Q: The target is an AMP-binding enzyme C-terminal domain-containing protein from Acidobacteriota: MATGDKFFCDSEGYYHYCGRADDMLKVAGMWVSPMEVENALLGHPYIAEAAVVGATDERGLSYSVAHVVLRGNAQGSEKLAAEICEHVKARLVSYKVPREVRFCAELPKTVTGKIQRFKLRGA

The starting binder is a nanobody: QVQLVESGGGLVQPGGSLRLSCAASGSISRIDQMGWYRQAPGEQRESVASMNSDGDTGYADSVKGRFTISRDNAKNTVALQMNSLKPEDTAVYYCHAFAVVGDTLSEYWGQGTQVTVSS

Folding the sequences together gives this model.
Amino acid sequence: MATGDKFFCDSEGYYHYCGRADDMLKVAGMWVSPMEVENALLGHPYIAEAAVVGATDERGLSYSVAHVVLRGNAQGSEKLAAEICEHVKARLVSYKVPREVRFCAELPKTVTGKIQRFKLRGA
Amino acid sequence: QVQLVESGGGLVQPGGSLRLSCAASGSISRIDQMGWYRQAPGEQRESVASMNSDGDTGYADSVKGRFTISRDNAKNTVALQMNSLKPEDTAVYYCHAFAVVGDTLSEYWGQGTQVTVSS
Repeated sequence: MATGDKFFCDSEGYYHYCGRADDMLKVAGMWVSPMEVENALLGHPYIAEAAVVGATDERGLSYSVAHVVLRGNAQGSEKLAAEICEHVKARLVSYKVPREVRFCAELPKTVTGKIQRFKLRGA
Repeated sequence: QVQLVESGGGLVQPGGSLRLSCAASGSISRIDQMGWYRQAPGEQRESVASMNSDGDTGYADSVKGRFTISRDNAKNTVALQMNSLKPEDTAVYYCHAFAVVGDTLSEYWGQGTQVTVSS
């Protein structure tokens, strides 16, 4: 499992994550780690890749969108999207459940294979 | 910089109660959110409960109605009242915070406290 976060161990032996504000989402006043949600999504047997980004509705309120790539020949559907959300709801607190699931053929990546989440924002 | 220290774990029989507490210390400008995660052996760490500085809360479905999160903002503490405990609640419980040090928002984790629910 890859967390993507950097760890720092202080002189007293405590471990710290180093996250930037621009990597975090705020949904209904609560902070959401995109990686935490992505890790839960990747536990679903049909999901090969996942990226979670923030979006803003017409009123300026933030919500989260999961962009997923399915394994093999699985096809996206509203039913599968609902199943995916229930999968996340069973594992995370409710406000962390994506409001929307979008099925993609592929996710944008750097040459080293790191997902470029900024290309998904505003979509 | 920021230390989160948990207390209150232990061994309890099914149906029993425990109260976990976590204190945050260090050079903290503010704490935006505190909460609890848990991890059983061989399982992924899962979120249990969170509370922001305005008092908004979120709970995992598996603990709703049995667990209550609370904060004391003046003392930078968060607590988890755990009632009607089940063997499935057995795990290491970790305190978690989103806190600002200087101008930087970061996540912080405690070392964990063991909760064991067993006959």

Where do they meet?

A: The structures and binding changes here all come from computer prediction, with no laboratory measurement. Numbering is sequential along each chain, not by an antibody scheme.

The site centres on target Met30 and Trp31. Binder Gln33 lies against both, while binder Phe98 and Leu105 add nonpolar contact with Trp31. The end of CDR3 and nearby framework meet the target strand carrying Tyr14, His16 and Tyr17. Elsewhere, binder Tyr37 hydrogen-bonds to target Glu36 and Lys96, and binder Ser50 to target Tyr95.

Q: With this as the parent sequence, what do Gln33Ser in CDR1 and Ser106Lys in CDR3 do?

A: The candidate is predicted to bind far more weakly, with no reliable placement on the target. Besides packing, Gln33 hydrogen-bonds to target Tyr95 and the Trp31 backbone, whereas Ser106 only grazes the surface. Serine may be too short at 33, but the added lysine could also be responsible.

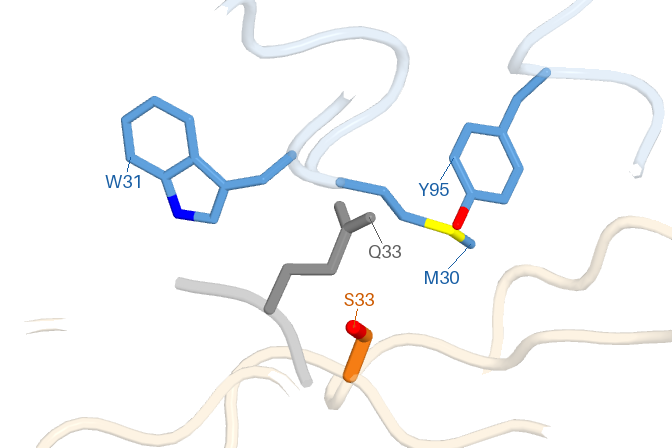
Gln33Ser beside target Met30, Trp31 and Tyr95, with the old side chain gray, the new one orange and target residues blue. The close-ups each come from a single predicted structure, whose polar contacts are dashed; some don't hold up in repeat predictions, and the text doesn't count them.

Q: What about Asp32Ser in CDR1 with Leu105Arg in CDR3?

A: The modelled interaction gets much weaker, and the pose becomes uncertain. Both original residues engage target Trp31, Asp32 by a hydrogen bond and Leu105 by packing, so the pair probably disturbs both ways of holding that ring.

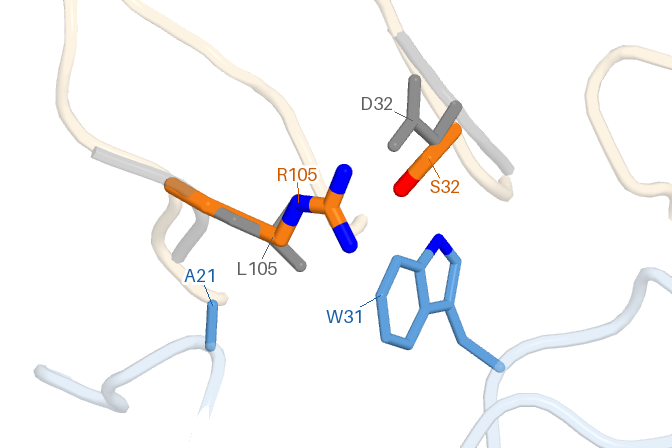
Leu105Arg and Asp32Ser, overlaid on the parent pose near target Ala21 and Trp31.

Q: And Gln33Asp with Tyr108Ser in CDR3?

A: This candidate comes out ahead in the prediction and becomes the parent sequence. The shorter Asp33 still lies against target Trp31 and bonds to its backbone, but gives up Met30 and Tyr95. Ser108 loses the tyrosine's packing against target His16. The binder shifts, and its Tyr59 gains a backbone hydrogen bond with target Ser94, though binder Gln3 and Glu107 lose some packing. Smaller side chains may let it settle more favorably.

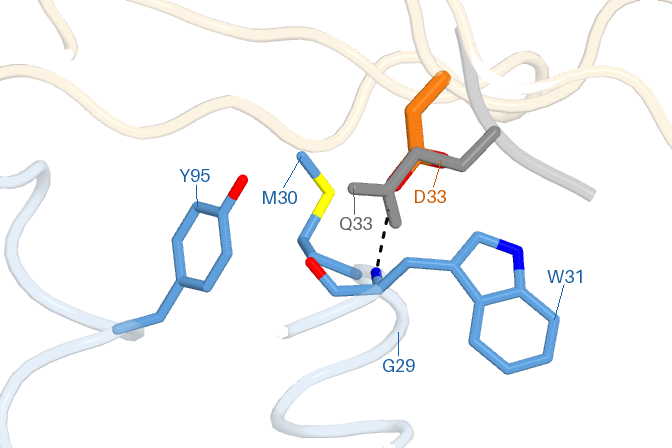
Gln33Asp with target Gly29, Met30, Trp31 and Tyr95.

Q: How do Ser50Trp in CDR2 and Glu107Lys in CDR3 fare?

A: They are predicted to be strongly deleterious, leaving no trustworthy pose. Ser50 hydrogen-bonds to target Tyr95, where tryptophan may be too bulky. Glu107 has no stable contact in this parent, though reversing its charge could still matter.

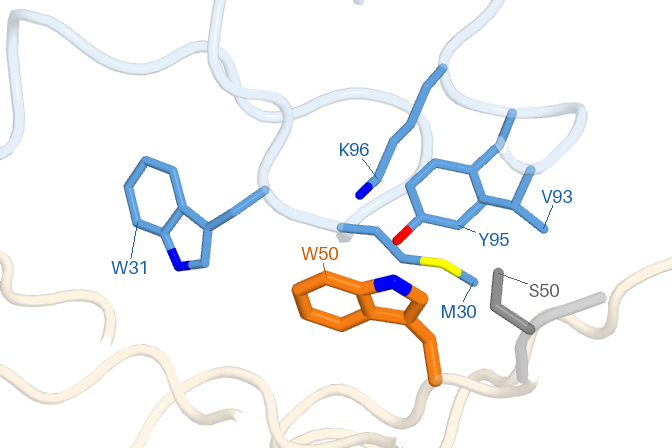
Ser50Trp among target Met30, Trp31, Val93, Tyr95 and Lys96.

Q: What happens with Ser50Gly and Gly58Asn, both in CDR2?

A: The candidate falls far behind in the prediction and cannot be placed with confidence. Glycine removes the hydroxyl that bonds to target Tyr95, while asparagine adds bulk where Gly58 skims target Val93 and Tyr95. Either might unsettle that patch.

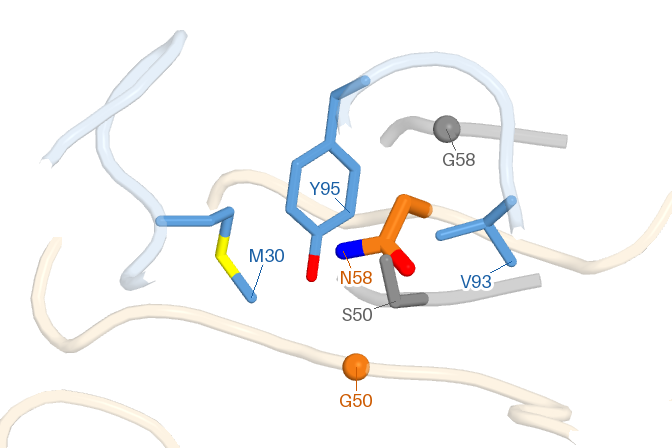
Gly58Asn and Ser50Gly near target Met30, Val93 and Tyr95.

Q: What about Tyr59Ile in CDR2 with Leu105Glu?

A: Predicted binding is much weaker, and the new contacts are uncertain. Leu105 rests against target Ala21 and Trp31, a nonpolar surface likely to suit a carboxylate poorly. Tyr59 bonds to target Ser94 through its backbone, which isoleucine could in principle also do.

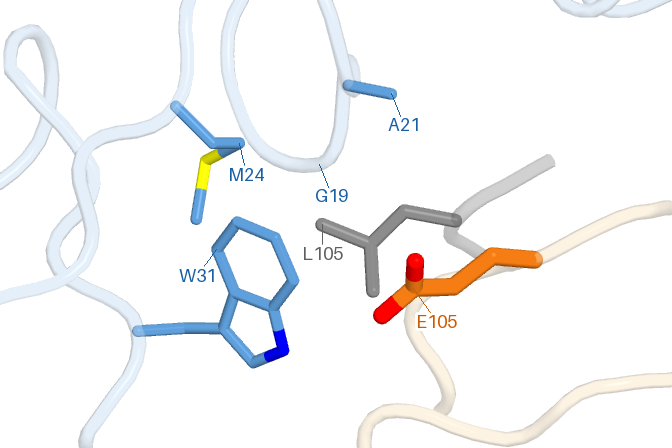
Leu105Glu, overlaid on the parent pose near target Gly19, Ala21, Met24 and Trp31.

Q: And the CDR3 neighbors Thr104Ile and Leu105His?

A: The modelled interaction gets weaker. In a shifted pose, His105 keeps leucine's contact with target Trp31 but loses Ala21, perhaps because a polar ring covers this surface less well. Neither residue at 104 touches the target consistently.

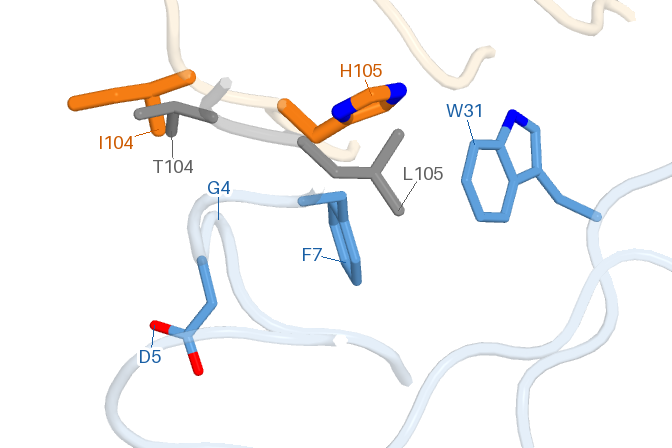
Leu105His and Thr104Ile near target Gly4, Asp5, Phe7 and Trp31, with the parent overlaid on the new pose.

Q: What do Met51Thr in CDR2 and Ser106Thr do?

A: Together they are predicted to be neutral, and the parent sequence stays. Either residue at 51 only brushes target Met30, and Thr106 gains just a glancing contact with target Asp5, so little changes at the interface.

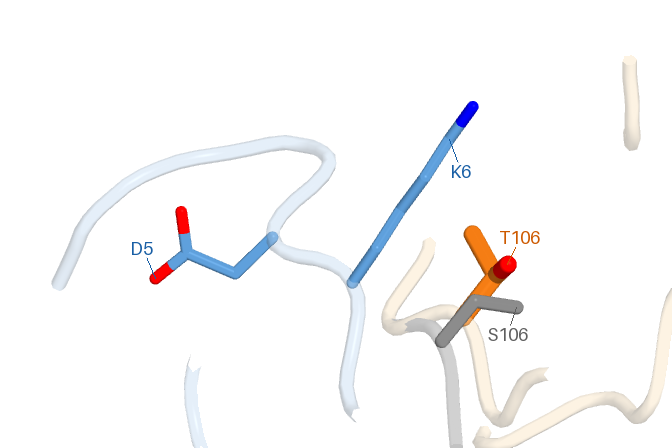
Ser106Thr near target Asp5 and Lys6, with the parent overlaid on the new pose.

Q: How about Tyr59Thr with Leu105Trp?

A: This candidate is predicted to bind more tightly, and both replacements carry forward. Where leucine touches target Ala21 and Trp31, Trp105 spreads across Tyr17, Cys18, Gly19, Arg20 and Met24. It also hydrogen-bonds to the target backbone at Gly19 and Arg20. Thr59 keeps the backbone bond to target Ser94.

As the pose shifts, binder Gln1 reaches target Phe8 and His16, and binder Gln3 bonds to target Asp10, while Ser50 loses its bond to target Tyr95. The broad indole lying along the strand is a plausible source of the gain, although its effect is not separated from that of Thr59.

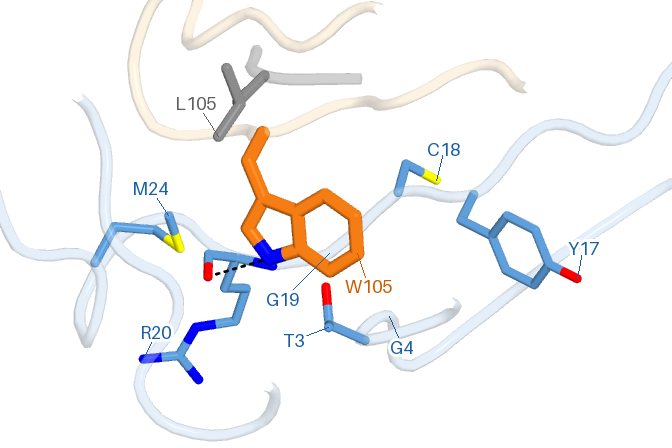
Leu105Trp beside target Tyr17 through Arg20 and Met24, with the parent overlaid on the new pose.

Q: What follows from Ser50Val and Glu107Met?

A: They come out behind in the prediction. Ser50 now rests against target Tyr95, and valine adds Met30 and Val93. Met107 preserves glutamate's packing and backbone bond with target Tyr17. Binder Gln3 loses its bond to target Glu12, but the local contacts do not explain the decline.

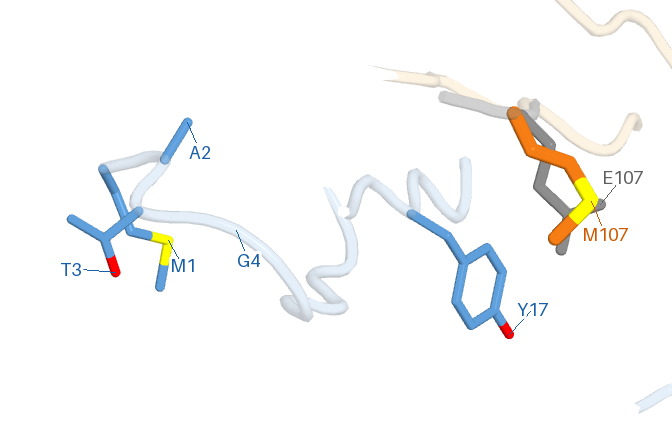
Glu107Met with target Tyr17 and Met1 through Gly4.

Q: And Asp33Asn with Ser106Ala?

A: The pair is predicted to be deleterious. Asn33 keeps the bond to the target Trp31 backbone, and Ala106, like serine, hardly meets target Tyr17 and Cys18. The differences lie elsewhere: binder Ser50 regains its bond to target Tyr95, but binder Asp32 loses its bond to Trp31, and binder Gln3 those to Asp10 and Glu12. The effect may therefore be indirect.

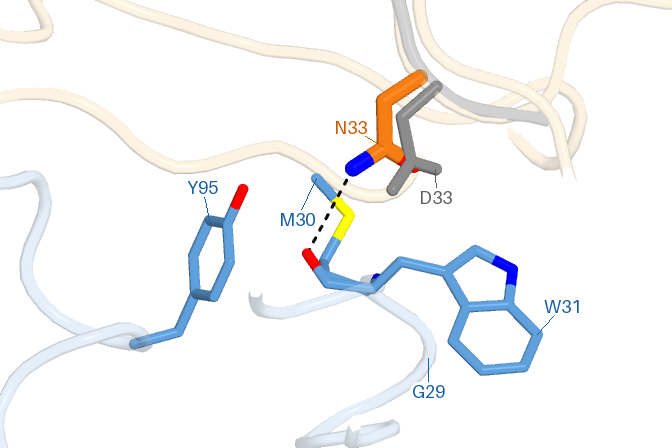
Asp33Asn beside target Gly29, Met30, Trp31 and Tyr95.

Q: What if Ser106Ala comes with Asp32Glu?

A: The candidate is predicted to bind more weakly. The longer Glu32 reaches target Lys26 for a salt bridge and still bonds to Trp31, but no longer packs against it. Contacts at 106 are unchanged. Since Ser106Ala also appears in the previous candidate, it could contribute to both declines.

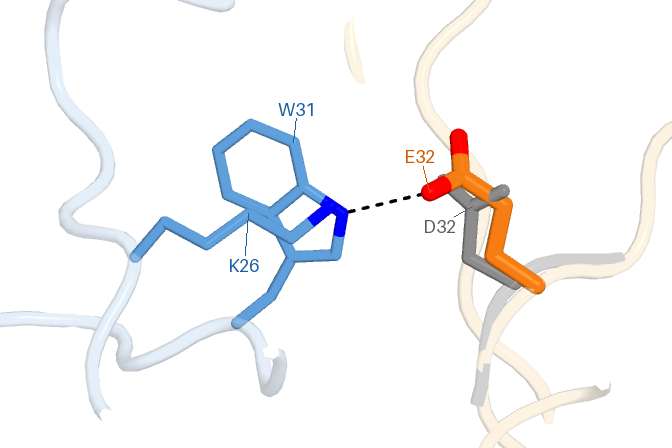
Asp32Glu with target Lys26 and Trp31.

Q: How do Met51Tyr and Trp105Glu fare?

A: The modelled interaction gets far weaker, with no dependable pose. Met51 is marginal to the interface, whereas replacing Trp105 removes the ring that spans target Tyr17 through Arg20. That loss is the likelier cause, consistent with the earlier candidates carrying a charge at 105.

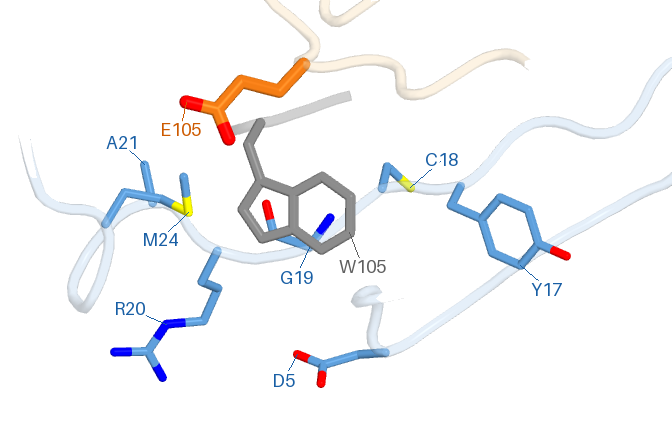
Trp105Glu, overlaid on the parent pose near target Tyr17 through Ala21 and Met24.

Q: What about Asp33Gln and Ser108Tyr, which restore the starting residues?

A: This reversal comes out behind in the prediction. Gln33 recovers its contacts with target Met30 and Tyr95, and binder Asp61 gains a salt bridge to target Lys89. However, Tyr108 trades the hydrogen bond that serine now makes to target His16 for packing. Binder Gln1 loses target Phe8 and His16, and binder Gln3 its bond to Asp10. Tyrosine may be displacing the binder's N-terminus, though the two replacements again act together.

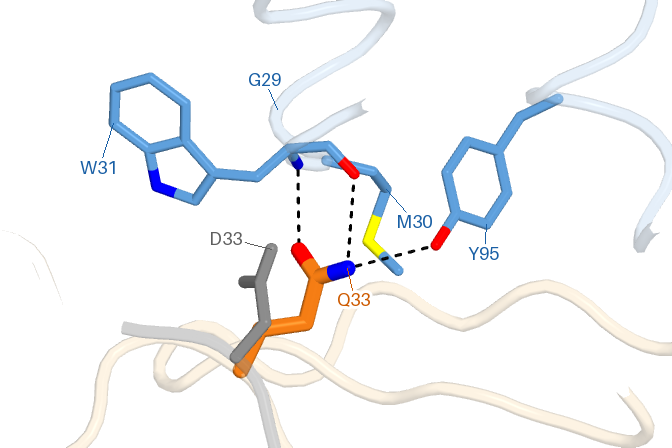
Asp33Gln near target Gly29, Met30, Trp31 and Tyr95.

Q: And Val100His with Asp103Leu, both in CDR3?

A: They are predicted to be strongly deleterious. His100 retains valine's packing against target Trp31 and adds Ala21, while Leu103 keeps the backbone bond to Ala21. Binder Asp32 loses its hydrogen bond to Trp31, which may contribute, but the contacts hardly account for so large a drop.

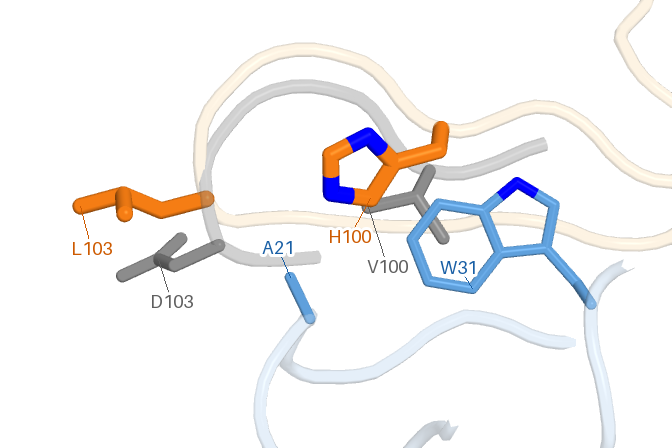
Asp103Leu and Val100His beside target Ala21 and Trp31.

Q: What do Asn52Phe in CDR2 and Phe98Met in CDR3 do?

A: Predicted binding weakens sharply, and no clear arrangement emerges. Asn52 bonds to the target Gly29 backbone and lies against Met30, while Phe98 packs against target Met24 and Trp31. Phenylalanine cannot supply that side-chain bond, and methionine lacks a flat ring, so either replacement could be costly.

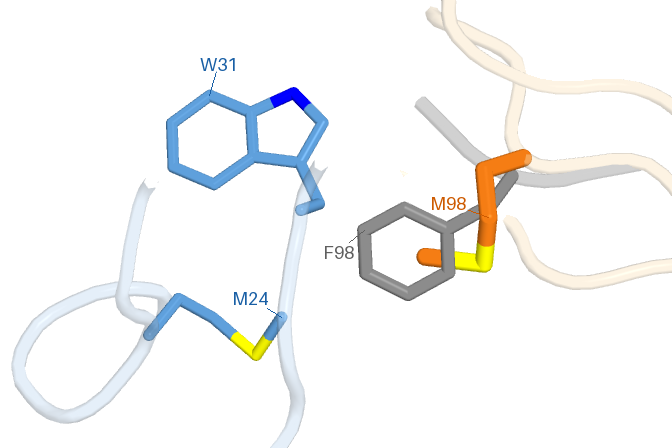
Phe98Met, overlaid on the parent pose beside target Met24 and Trp31.

Q: How about Ser50His with Asp56Asn, both in CDR2?

A: The modelled interaction gets stronger, and this becomes the parent sequence. Packing at position 50 moves from target Tyr95 to Val93. Asn56 removes a negative charge while still only skirting target Ala28, Gly29 and Met30. Binder Thr59 loses its backbone bond to target Ser94. Better filling or the change in charge might help, but the contacts offer no clear explanation.

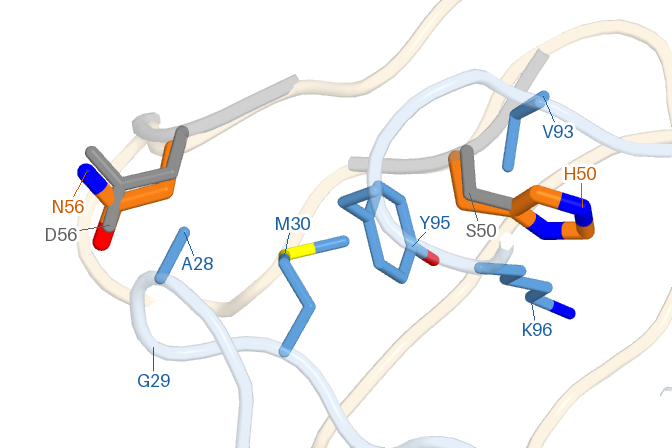
Ser50His and Asp56Asn with target Ala28 through Met30, Val93, Tyr95 and Lys96.

Q: And Val100Met with Asp103Glu?

A: This candidate is predicted to bind more weakly. Met100 loses valine's contact with target Trp31, and Glu103 gives up the backbone bond to target Ala21, merely grazing Asp5. Binder Asp61 gains a salt bridge to target Lys89, while binder Gln111 loses its bond to the Glu12 backbone. The longer side chains may keep CDR3 from seating closely.

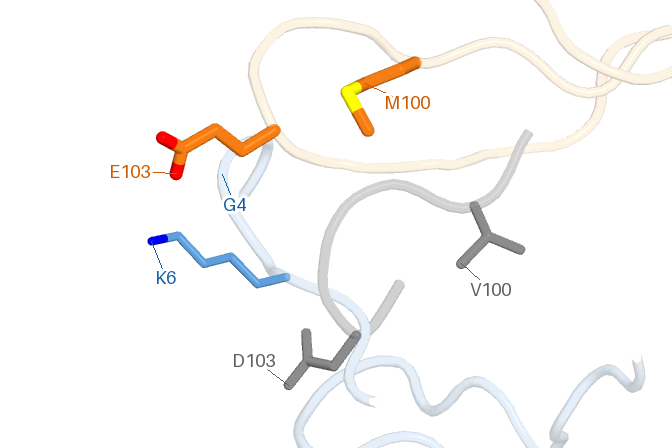
Asp103Glu and Val100Met near target Gly4 and Lys6, with the parent overlaid on the new pose.

Q: Which design is best overall?

A: The one carrying Gln33Asp, Ser50His, Asp56Asn, Tyr59Thr, Leu105Trp and Tyr108Ser. It comes out far ahead of the start in the prediction, with a confidently modelled interface. Its sequence is: QVQLVESGGGLVQPGGSLRLSCAASGSISRIDDMGWYRQAPGEQRESVAHMNSDGNTGTADSVKGRFTISRDNAKNTVALQMNSLKPEDTAVYYCHAFAVVGDTWSESWGQGTQVTVSS

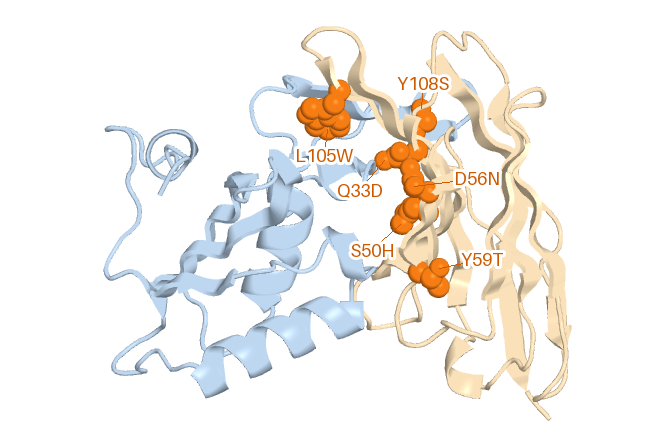
The whole final complex, with the target pale blue, the binder pale orange and side chains that differ from the start as orange spheres.

Q: What does this target want from a binder?

A: The predictions favor surrounding target Trp31 with short hydrogen-bonding side chains, binder Asp32 and Asp33, and nonpolar ones, Phe98 and Val100, while binder Asn52 bonds to the nearby backbone. Along the target stretch from Tyr15 to Ala21, they favor a large aromatic at binder position 105 and a small polar residue at 108, supported by backbone bonds from 103, 105, 107 and 109. Near target Val93 and Lys96, they favor binder His50, introduced with Asn56, alongside framework Tyr37 and Ser47.

They disfavor candidates with a charge or histidine at 105, tryptophan, glycine or valine at 50, or larger residues at 100 and 103. Because the replacements come in pairs, each single-position preference is an inference. An added salt bridge or extra packing is not enough by itself: several candidates gain one and still fall behind in the prediction as contacts around target Trp31 or at the binder's N-terminus give way.